The target is a stretch of a bacterial short-chain dehydrogenase/reductase (SDR), and the binder is a 123-residue nanobody.

Target sequence: MTANTQTQKQSSDTKLLENRVALVTGASRGIGAATAKLLASHGAAVGVNYYSSESAAQEVVDEITTNGGKAIAKT

Starting nanobody: QVQLVESGGGLVQAGGSLRLSCAASESTLSFDGFGWFRQAPGPEREFVATIIQRTGRTYYRNSVKGRFTISRDNAKNTVYLQMNNMKPEDTAVYYCAAMAILLGASASVQVYWGQGTQVTVSS

This is the structural model for those sequences.
């Protein structure tokens, strides 16, 4: 972000993270799930990393993709 | 220092309603999203609701859809959780979170937490 004349990133052009990739650990629930959704809503392709609960991770992925985002579940 | 202060918690009968408020010490326009989370005895802190600052899009835990509503009022730097038709399973400490995307070699999210407010639903 530049000096005091910046246009706040929430008011800027869409897709702050277009063409970026993010891996979110612990992303099947809790803050990780919220983080994954936030990043995907800004254009990132999101890896939803899980340790033991593939179904919880897939639910996060499905919610992201249903809303037009890009995500996969990953160990 | 970003500070978030939750209020509005307390005791409510099953079927009742509460509205939680989360006052931010900085402009809510400075963040990319907000959320409510809860922690009951046993399980870890679970996701309840998120609102994306730029678009207003909301996401909810399935068990609260249709009963809870997250909103924000940027003029008051405040985030809300309206909780209707409350059930004993909603009993928890509720935490507000503010989230900011940080751009670096990879994108990450800085999370700021409030100190929590107790909500108890009696049957």
């Amino acid at each position: 972000m530049t000096a005091n004349t910046q246009t706040q990133k929430q008011s800027s052009d869409t897709k702050l993270l277009e063409n970026r990739v993010a891996l979110v650990t612990g992303a099947s629930r809790g803050i990780g799930a919220a983080t994954a959704k936030l990043l995907a809503s800004h254009g990132a392709a999101v890896g939803v990393n899980y340790y033991s609960s593939e179904s919880a991770a897939q639910e996060v992925v499905d919610e992201i993709t249903t809303n037009g985002g890009k995500a996969i579940a990953k160990t | 220092q970003v500070q978030l202060v939750e209020s509005g918690g307390g005791l409510v009968q099953a079927g009742g309603s509460l509205r939680l408020s989360c006052a931010a010490s900085e402009s809510t326009l400075s963040f990319d999203g907000f959320g409510w989370f809860r922690q009951a005895p046993g399980p870890e802190r679970e996701f309840v609701a998120t609102i994306i600052q730029r678009t207003g899009r909301t996401y909810y835990r399935n068990s609260v859809k249709g009963r809870f509503t997250i909103s924000r009022d940027n003029a008051k730097n405040t985030v809300y959780l309206q909780m209707n038709n409350m059930k004993p399973e909603d009993t928890a400490v509720y935490y507000c979170a503010a989230m900011a995307i940080l751009l670096g070699a990879s994108a990450s999210v800085q999370v700021y937490w409030g100190q929590g407010t107790q909500v108890t639903v009696s049957s």

Numbering runs sequentially along each chain and follows no antibody scheme. The site centres on a target helix carrying Ile31, Ala34, Thr35, Leu38 and Leu39, flanked by a loop with Thr14, Leu16 and Leu17 and another helix with Glu63 and Asn67. The nanobody's framework residues Phe37, Phe47 and Trp113 cover the start of the central helix. Its binding loops, CDR1, CDR2 and CDR3, converge on target Leu38. All structures and effects on binding described here are computed, not measured, and may be mistaken.

Step 1 changes methionine 99 to alanine and serine 106 to alanine, both in CDR3. The variant is a far poorer predicted binder, so the starting nanobody remains the working design. Met99 rests against target Leu38, while Ser106 only grazes target Arg20. The variant cannot be placed reliably. Losing methionine's long nonpolar side chain is a plausible cause, though neither substitution is tested alone.

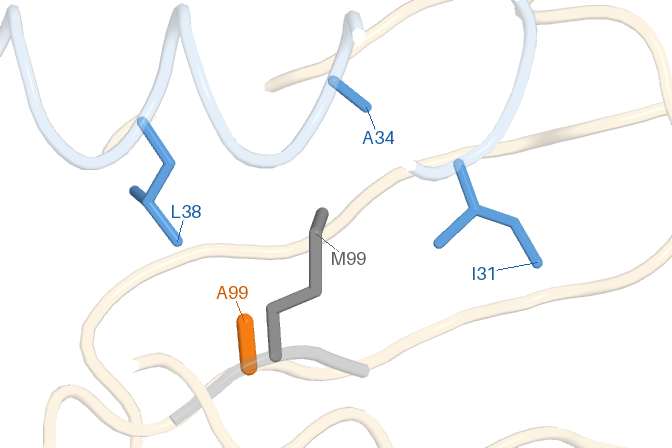
Methionine 99 to alanine near target Ile31, Ala34 and Leu38, with the old side chain gray, the new one orange and target residues blue. Each close-up shows one of several predicted models, with close polar atoms joined by dashes; a bond that most other predictions lack is treated as absent in the text.

Step 2 takes glycine 104 to phenylalanine in CDR3. Predicted binding is about the same, and the substitution is not kept. Gly104 brushes target Arg20, and the new ring finds no lasting partner. A hydrogen bond appears elsewhere, between binder Asn62 and target Glu59, without evident benefit.

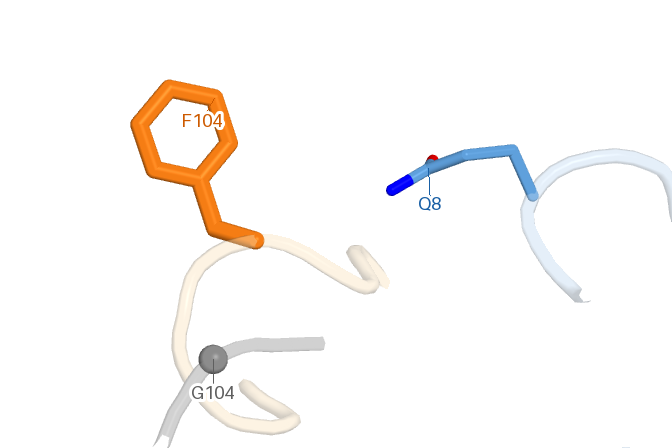
Glycine 104 to phenylalanine, shown with target Gln8.

Step 3 pairs tyrosine 59 to arginine in CDR2 with alanine 105 to serine in CDR3. By the model, this variant is less likely to bind, and it is dropped. Tyr59 lies against target Lys37, Glu63 and Asn67, spanning both helices, whereas Ala105 hardly reaches target Arg20. The new contacts are uncertain, but exchanging a broad ring for a flexible positive side chain near the target's lysine may be unfavorable.

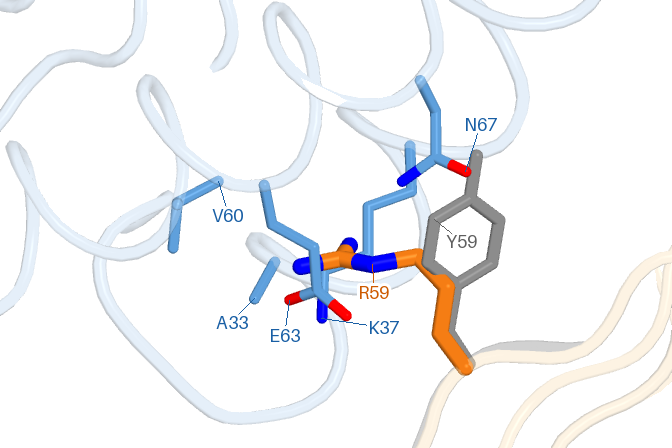
Tyrosine 59 to arginine, overlaid on the earlier design's pose, with target Lys37, Glu63 and Asn67.

In step 4, isoleucine 52 to proline in CDR2 gives a poorer predicted binder, so isoleucine stays. Ile52 sits against target Leu38 and Ser41, and no dependable arrangement emerges with proline there. Proline has less reach, restricts the backbone and lacks an amide hydrogen, so it may disturb both the packing and the shape of CDR2.

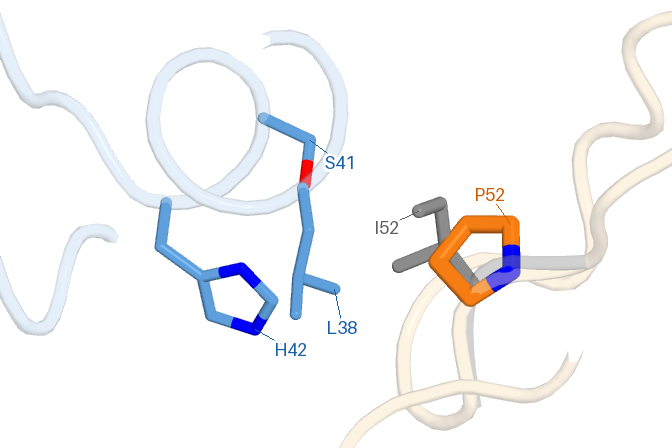
Isoleucine 52 to proline, overlaid on the earlier design's pose, with target Leu38, Ser41 and His42.

Step 5 combines arginine 57 to lysine with tyrosine 59 to arginine, both in CDR2. The model finds the variant far less likely to bind, and it is set aside. Arg57 touches target Asn67 and hydrogen-bonds to it; lysine keeps the charge but is shorter. The variant's position on the target is unresolved. Both variants with Arg59 fare badly, which casts suspicion on that substitution, although each carries a second change.

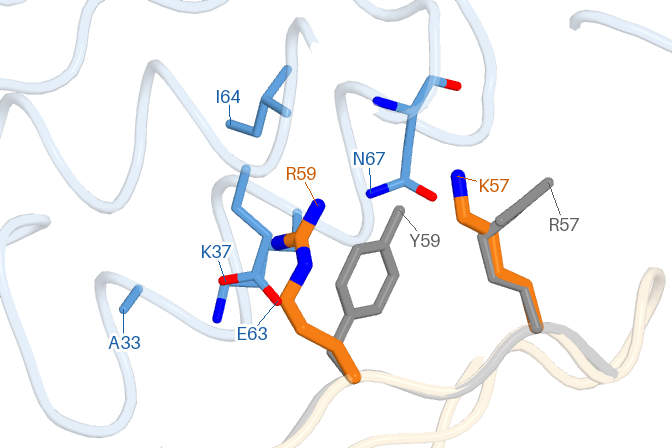
Tyrosine 59 to arginine and arginine 57 to lysine, overlaid on the earlier design's pose, with target Lys37, Glu63 and Asn67.

Step 6 changes glutamine 53 to asparagine in CDR2 and leucine 102 to aspartate in CDR3. The result is a comparable predicted binder and is not adopted. Neither position holds a steady target contact before or after, which may explain why even a new charge is tolerated. Binder Met99 gains contact with target Ala34, while binder Ile101 loses target Leu16.

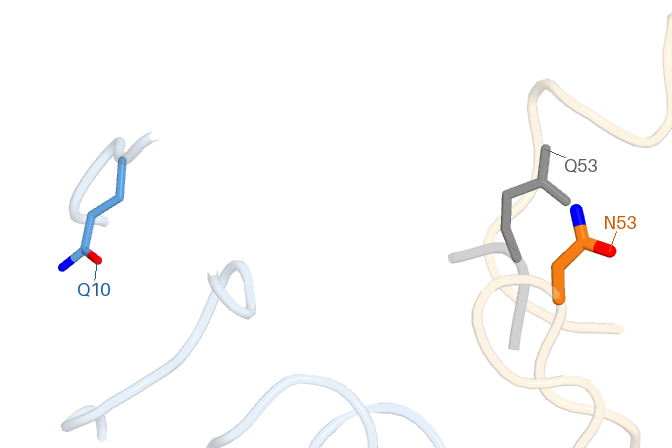
Glutamine 53 to asparagine, shown with target Gln10.

Step 7, leucine 29 to proline in CDR1, leaves the nanobody about as likely to bind by the model, and the working design stands. Neither side chain engages the target. Binder Met99 again picks up target Ala34, apparently to little effect.

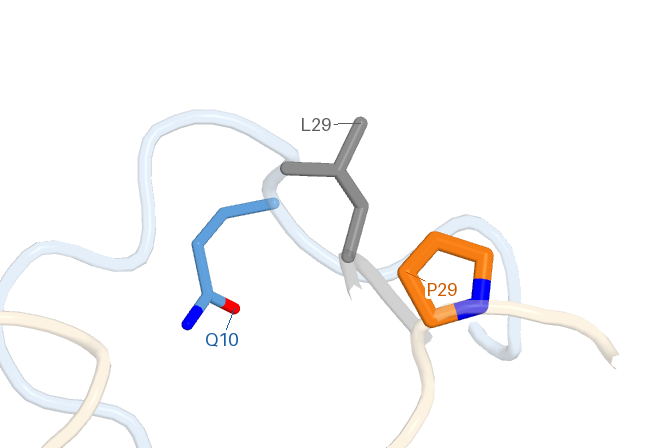
Leucine 29 to proline, shown with target Gln10.

Step 8 takes the neighboring serine 30 to proline. Predicted binding is essentially unchanged, and serine is retained. Neither residue makes a persistent target contact. Proline seems easier to accommodate in this part of CDR1 than at binder position 52, which lies in the interface.

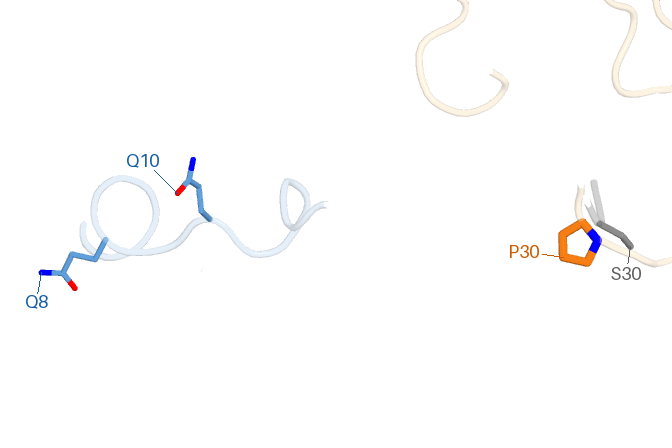
Serine 30 to proline, shown with target Gln8 and Gln10.

Step 9 joins arginine 57 to valine in CDR2 with valine 111 to phenylalanine in CDR3. The variant is neither a better nor a poorer predicted binder and is not kept. Val57 loses the hydrogen bond to target Asn67 and only skims that residue. Phe111 meets target Ile31 as valine does, and binder Met99 comes off target Leu38. Either the lost contacts matter little here or the larger ring offsets them.

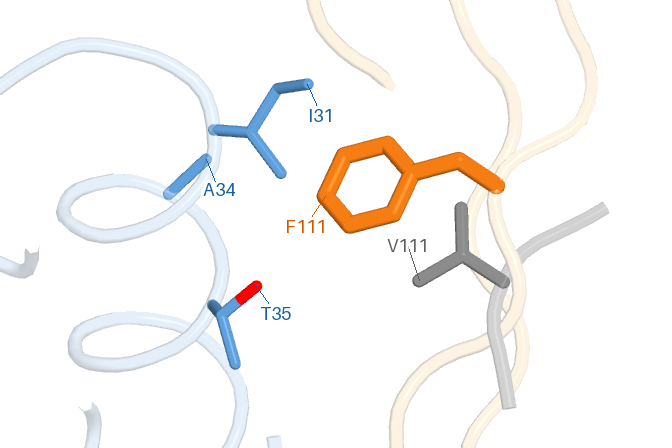
Valine 111 to phenylalanine, with target Ile31, Ala34 and Thr35.

Step 10 makes two CDR3 substitutions, serine 106 to aspartate and valine 111 to leucine. Modelled binding stays level, so neither carries forward. Asp106 remains at the fringe of target Arg20, forming no salt bridge despite the opposite charges. Leu111 keeps the contact with target Ile31, which seems to accept nonpolar partners of several sizes. Binder Phe37 loses contact with target Gly30.

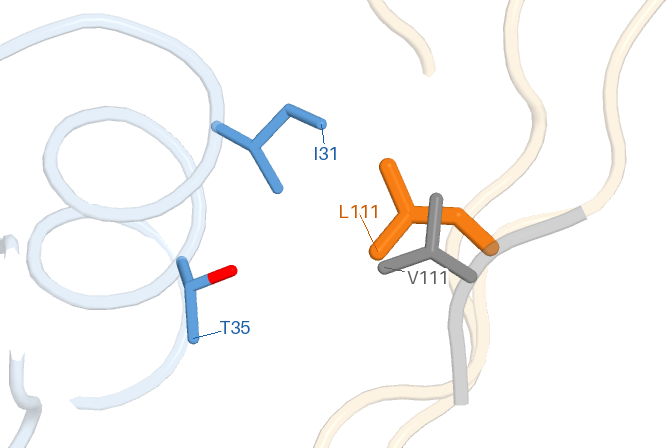
Valine 111 to leucine, with target Ile31 and Thr35.

In step 11, leucine 29 to isoleucine yields a similar predicted binder, and leucine stays. Like leucine and proline at this CDR1 position, isoleucine has no stable contact with the target, so its different branching probably has little to act on.

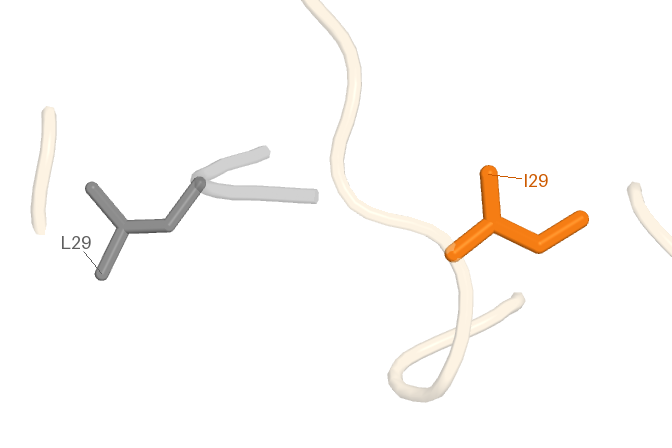
Leucine 29 to isoleucine, with the old binder overlaid on the new pose and no target residue close enough to draw.

Step 12 changes phenylalanine 31 to leucine in CDR1 and isoleucine 52 to leucine in CDR2. By the model, binding is about equally likely, and the working design is unchanged. Binder Leu31 just reaches target Lys9, while Leu52 keeps target Leu38 but loses Ser41. Binder Arg54 and Met99 gain target His42 and Ala34 respectively, and binder Tyr59 hydrogen-bonds to target Asn67. Meanwhile binder Phe37 and Phe47 leave target Ala34, and binder Ile101 leaves target Leu39. These gains and losses may roughly cancel.

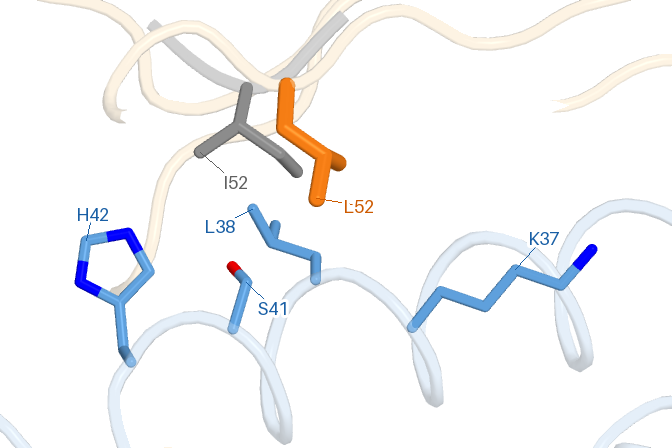
Isoleucine 52 to leucine, with target Lys37, Leu38, Ser41 and His42.

Step 13 introduces alanine 105 to aspartate and valine 109 to tryptophan in CDR3. This is a poorer predicted binder and is discarded. Ala105 is peripheral, but Val109 nestles among target Thr35, Leu38 and Leu39. Tryptophan may be too bulky for that space, although the variant has no trustworthy placement and the aspartate could contribute.

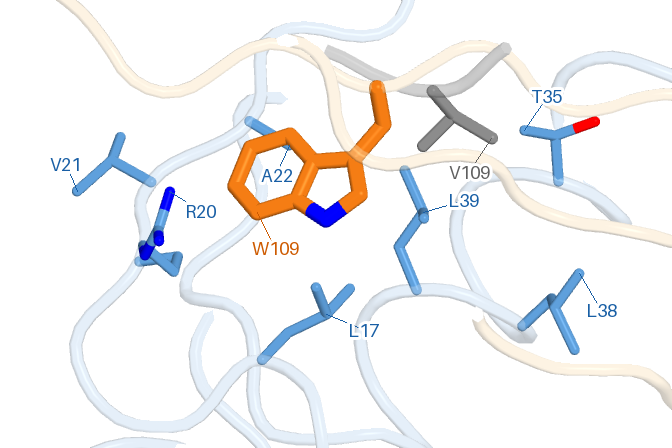
Valine 109 to tryptophan, with target Leu17, Thr35, Leu38 and Leu39.

Step 14 takes arginine 54 to alanine in CDR2. The variant is a better predicted binder and becomes the working design. Arg54 leans on target Thr14, whereas Ala54 only grazes target Thr14 and His42, so added contact does not explain the gain. Possibly a long, charged side chain with no salt-bridge partner costs more to confine here than its packing returns.

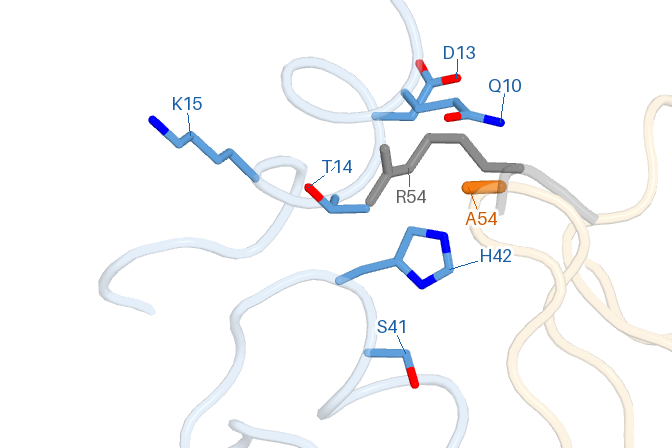
Arginine 54 to alanine, with target Asp13, Thr14, Lys15 and His42.

Step 15 combines arginine 57 to leucine in CDR2 with alanine 107 to leucine in CDR3. The model makes this nanobody more likely to bind, and both substitutions join Ala54 in the working design. Leu57 still rests on target Asn67, without the hydrogen bond. Leu107 settles against target Leu17 and Arg20, which alanine scarcely reaches. Extra nonpolar packing, perhaps including the arginine's hydrocarbon stem, is a reasonable explanation, but the two substitutions' shares cannot be separated.

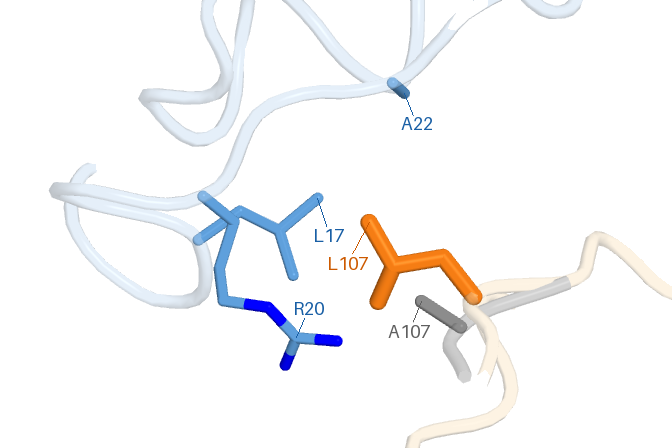
Alanine 107 to leucine, with target Leu17, Arg20 and Ala22.

Step 16 changes aspartate 32 to threonine in CDR1 and methionine 99 to tryptophan in CDR3. A far poorer predicted binder results, and neither is kept. In the working design both original residues touch target Leu38, and Asp32 forms a salt bridge with target Lys9. The variant finds no clear binding arrangement. Threonine removes the charge, and a rigid tryptophan may crowd a space that flexible methionine fits; either could be responsible.

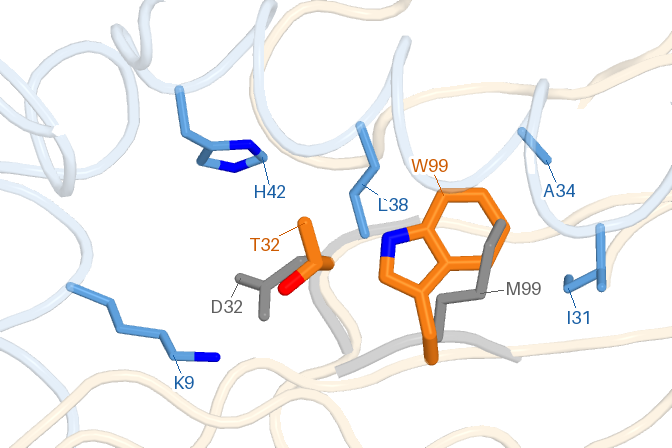
Methionine 99 to tryptophan and aspartate 32 to threonine, overlaid on the earlier design's pose, with target Lys9, Ala34 and Leu38.

Step 17 takes leucine 57 to glycine and tyrosine 59 to threonine in CDR2. Binding is less likely by the model, so the working design holds. Gly57 has no side chain to meet target Asn67, and Thr59 retains target Lys37 and Glu63 but also loses Asn67. Binder Phe47 slips off target Ala34. Together, the smaller residues appear to cover too little of the flanking helix.

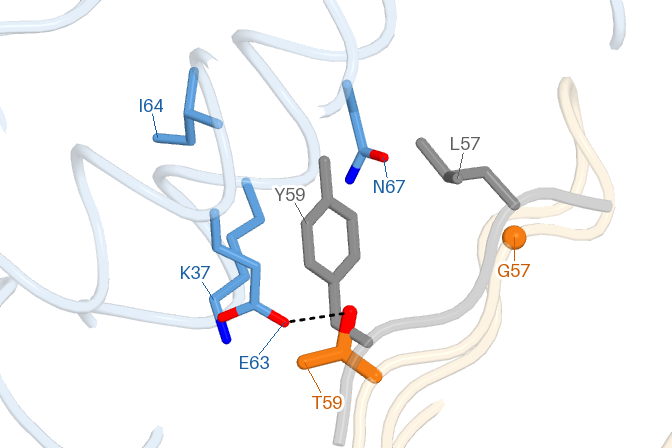
Tyrosine 59 to threonine and leucine 57 to glycine, with target Lys37, Glu63, Ile64 and Asn67.

Step 18 pairs isoleucine 52 to leucine with threonine 55 to asparagine in CDR2. The variant is a much poorer predicted binder and is dropped. Leu52 adds target Lys37 to Leu38 and Ser41, while Asn55 brushes target Thr14, as threonine does, and also Ser41. Binder Gln53, Ala54 and Met99 gain target Ser11, His42 and Ala34 respectively. However, binder Phe37 and Phe47 both lose target Ala34, and Phe47 also loses target Gly30. Loosened framework packing may matter, but step 12 tolerates Leu52 with similar losses, so the contacts do not fully explain the drop.

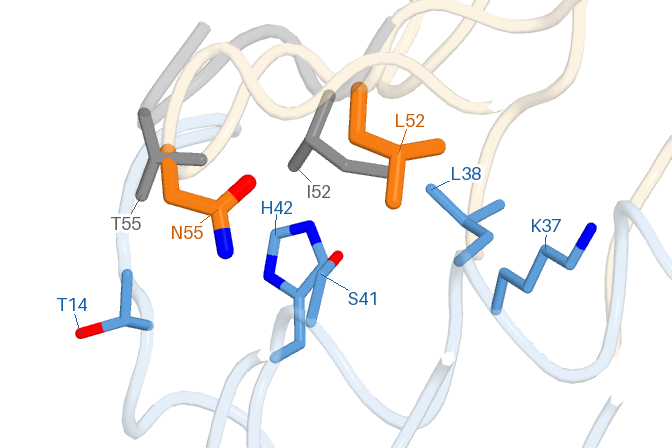
Isoleucine 52 to leucine and threonine 55 to asparagine, with target Thr14, Lys37, Leu38 and Ser41.

Step 19 pairs threonine 55 to asparagine in CDR2 with serine 106 to glutamine in CDR3. This gives a better predicted binder, and both enter the working design. Asn55 now lies against target Thr14, which threonine only skims, while binder position 106 has no steady contact before or after. The closer fit of a polar side chain to the target's loop may help, though a role for Gln106 is not excluded. The result also suggests that the drop in step 18 involves Leu52, alone or together with Asn55.

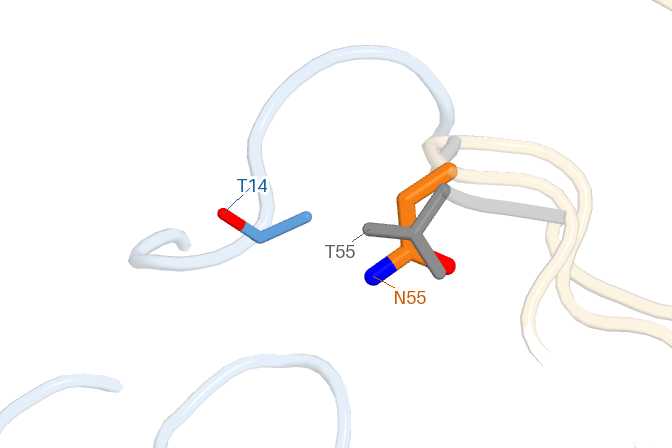
Threonine 55 to asparagine, with target Thr14.

The best design overall is that of step 19, carrying arginine 54 to alanine, threonine 55 to asparagine, arginine 57 to leucine, serine 106 to glutamine and alanine 107 to leucine. It is a far better predicted binder than the start, and its interface is modelled with moderate confidence.

Final nanobody: QVQLVESGGGLVQAGGSLRLSCAASESTLSFDGFGWFRQAPGPEREFVATIIQANGLTYYRNSVKGRFTISRDNAKNTVYLQMNNMKPEDTAVYYCAAMAILLGAQLSVQVYWGQGTQVTVSS

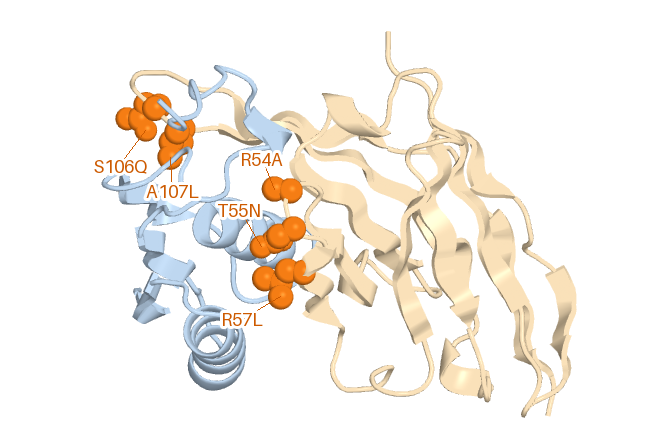
The whole final complex, with the target pale blue, the binder pale orange and the side chains that differ from the start as orange spheres.

The predictions favor a largely nonpolar grip on the target's central helix. Binder Phe37, Phe47, Val111 and Trp113 cover the patch formed by target Gly30, Ile31 and Ala34, while binder Asp32, Ile52, Met99, Ile101 and Val109 surround target Leu38. Fit appears to matter most around that leucine, where the favored binder residues remain isoleucine at 52, flexible methionine at 99 and compact valine at 109. Position 111 accepts larger nonpolar side chains.

At the edges, the favored binder keeps aromatic Tyr59 across the two helices and places Leu57 on target Asn67. It has small Ala54 beside target Ser12, polar Asn55 on target Thr14, and Leu107 against target Leu17 and Arg20. The final model also shows backbone hydrogen bonds from binder Gly104 and Ala105 to target Arg20, and salt bridges from binder Glu44 and Lys65 to target Arg29 and Glu63 respectively, though no step tests their worth.

The predictions argue against proline at binder position 52 and arginine at 54. With less certainty, since these come in pairs, they disfavor alanine or tryptophan at 99, tryptophan at 109, arginine at 59, removing the charge at 32, and shrinking 57 and 59 together; leucine at 52 is risky. The substitutions tried at 29, 30, 53 and 102, which lack steady target contacts, make little difference. The predicted gains come from adjusting the rim of the interface while keeping the residues around target Leu38 intact.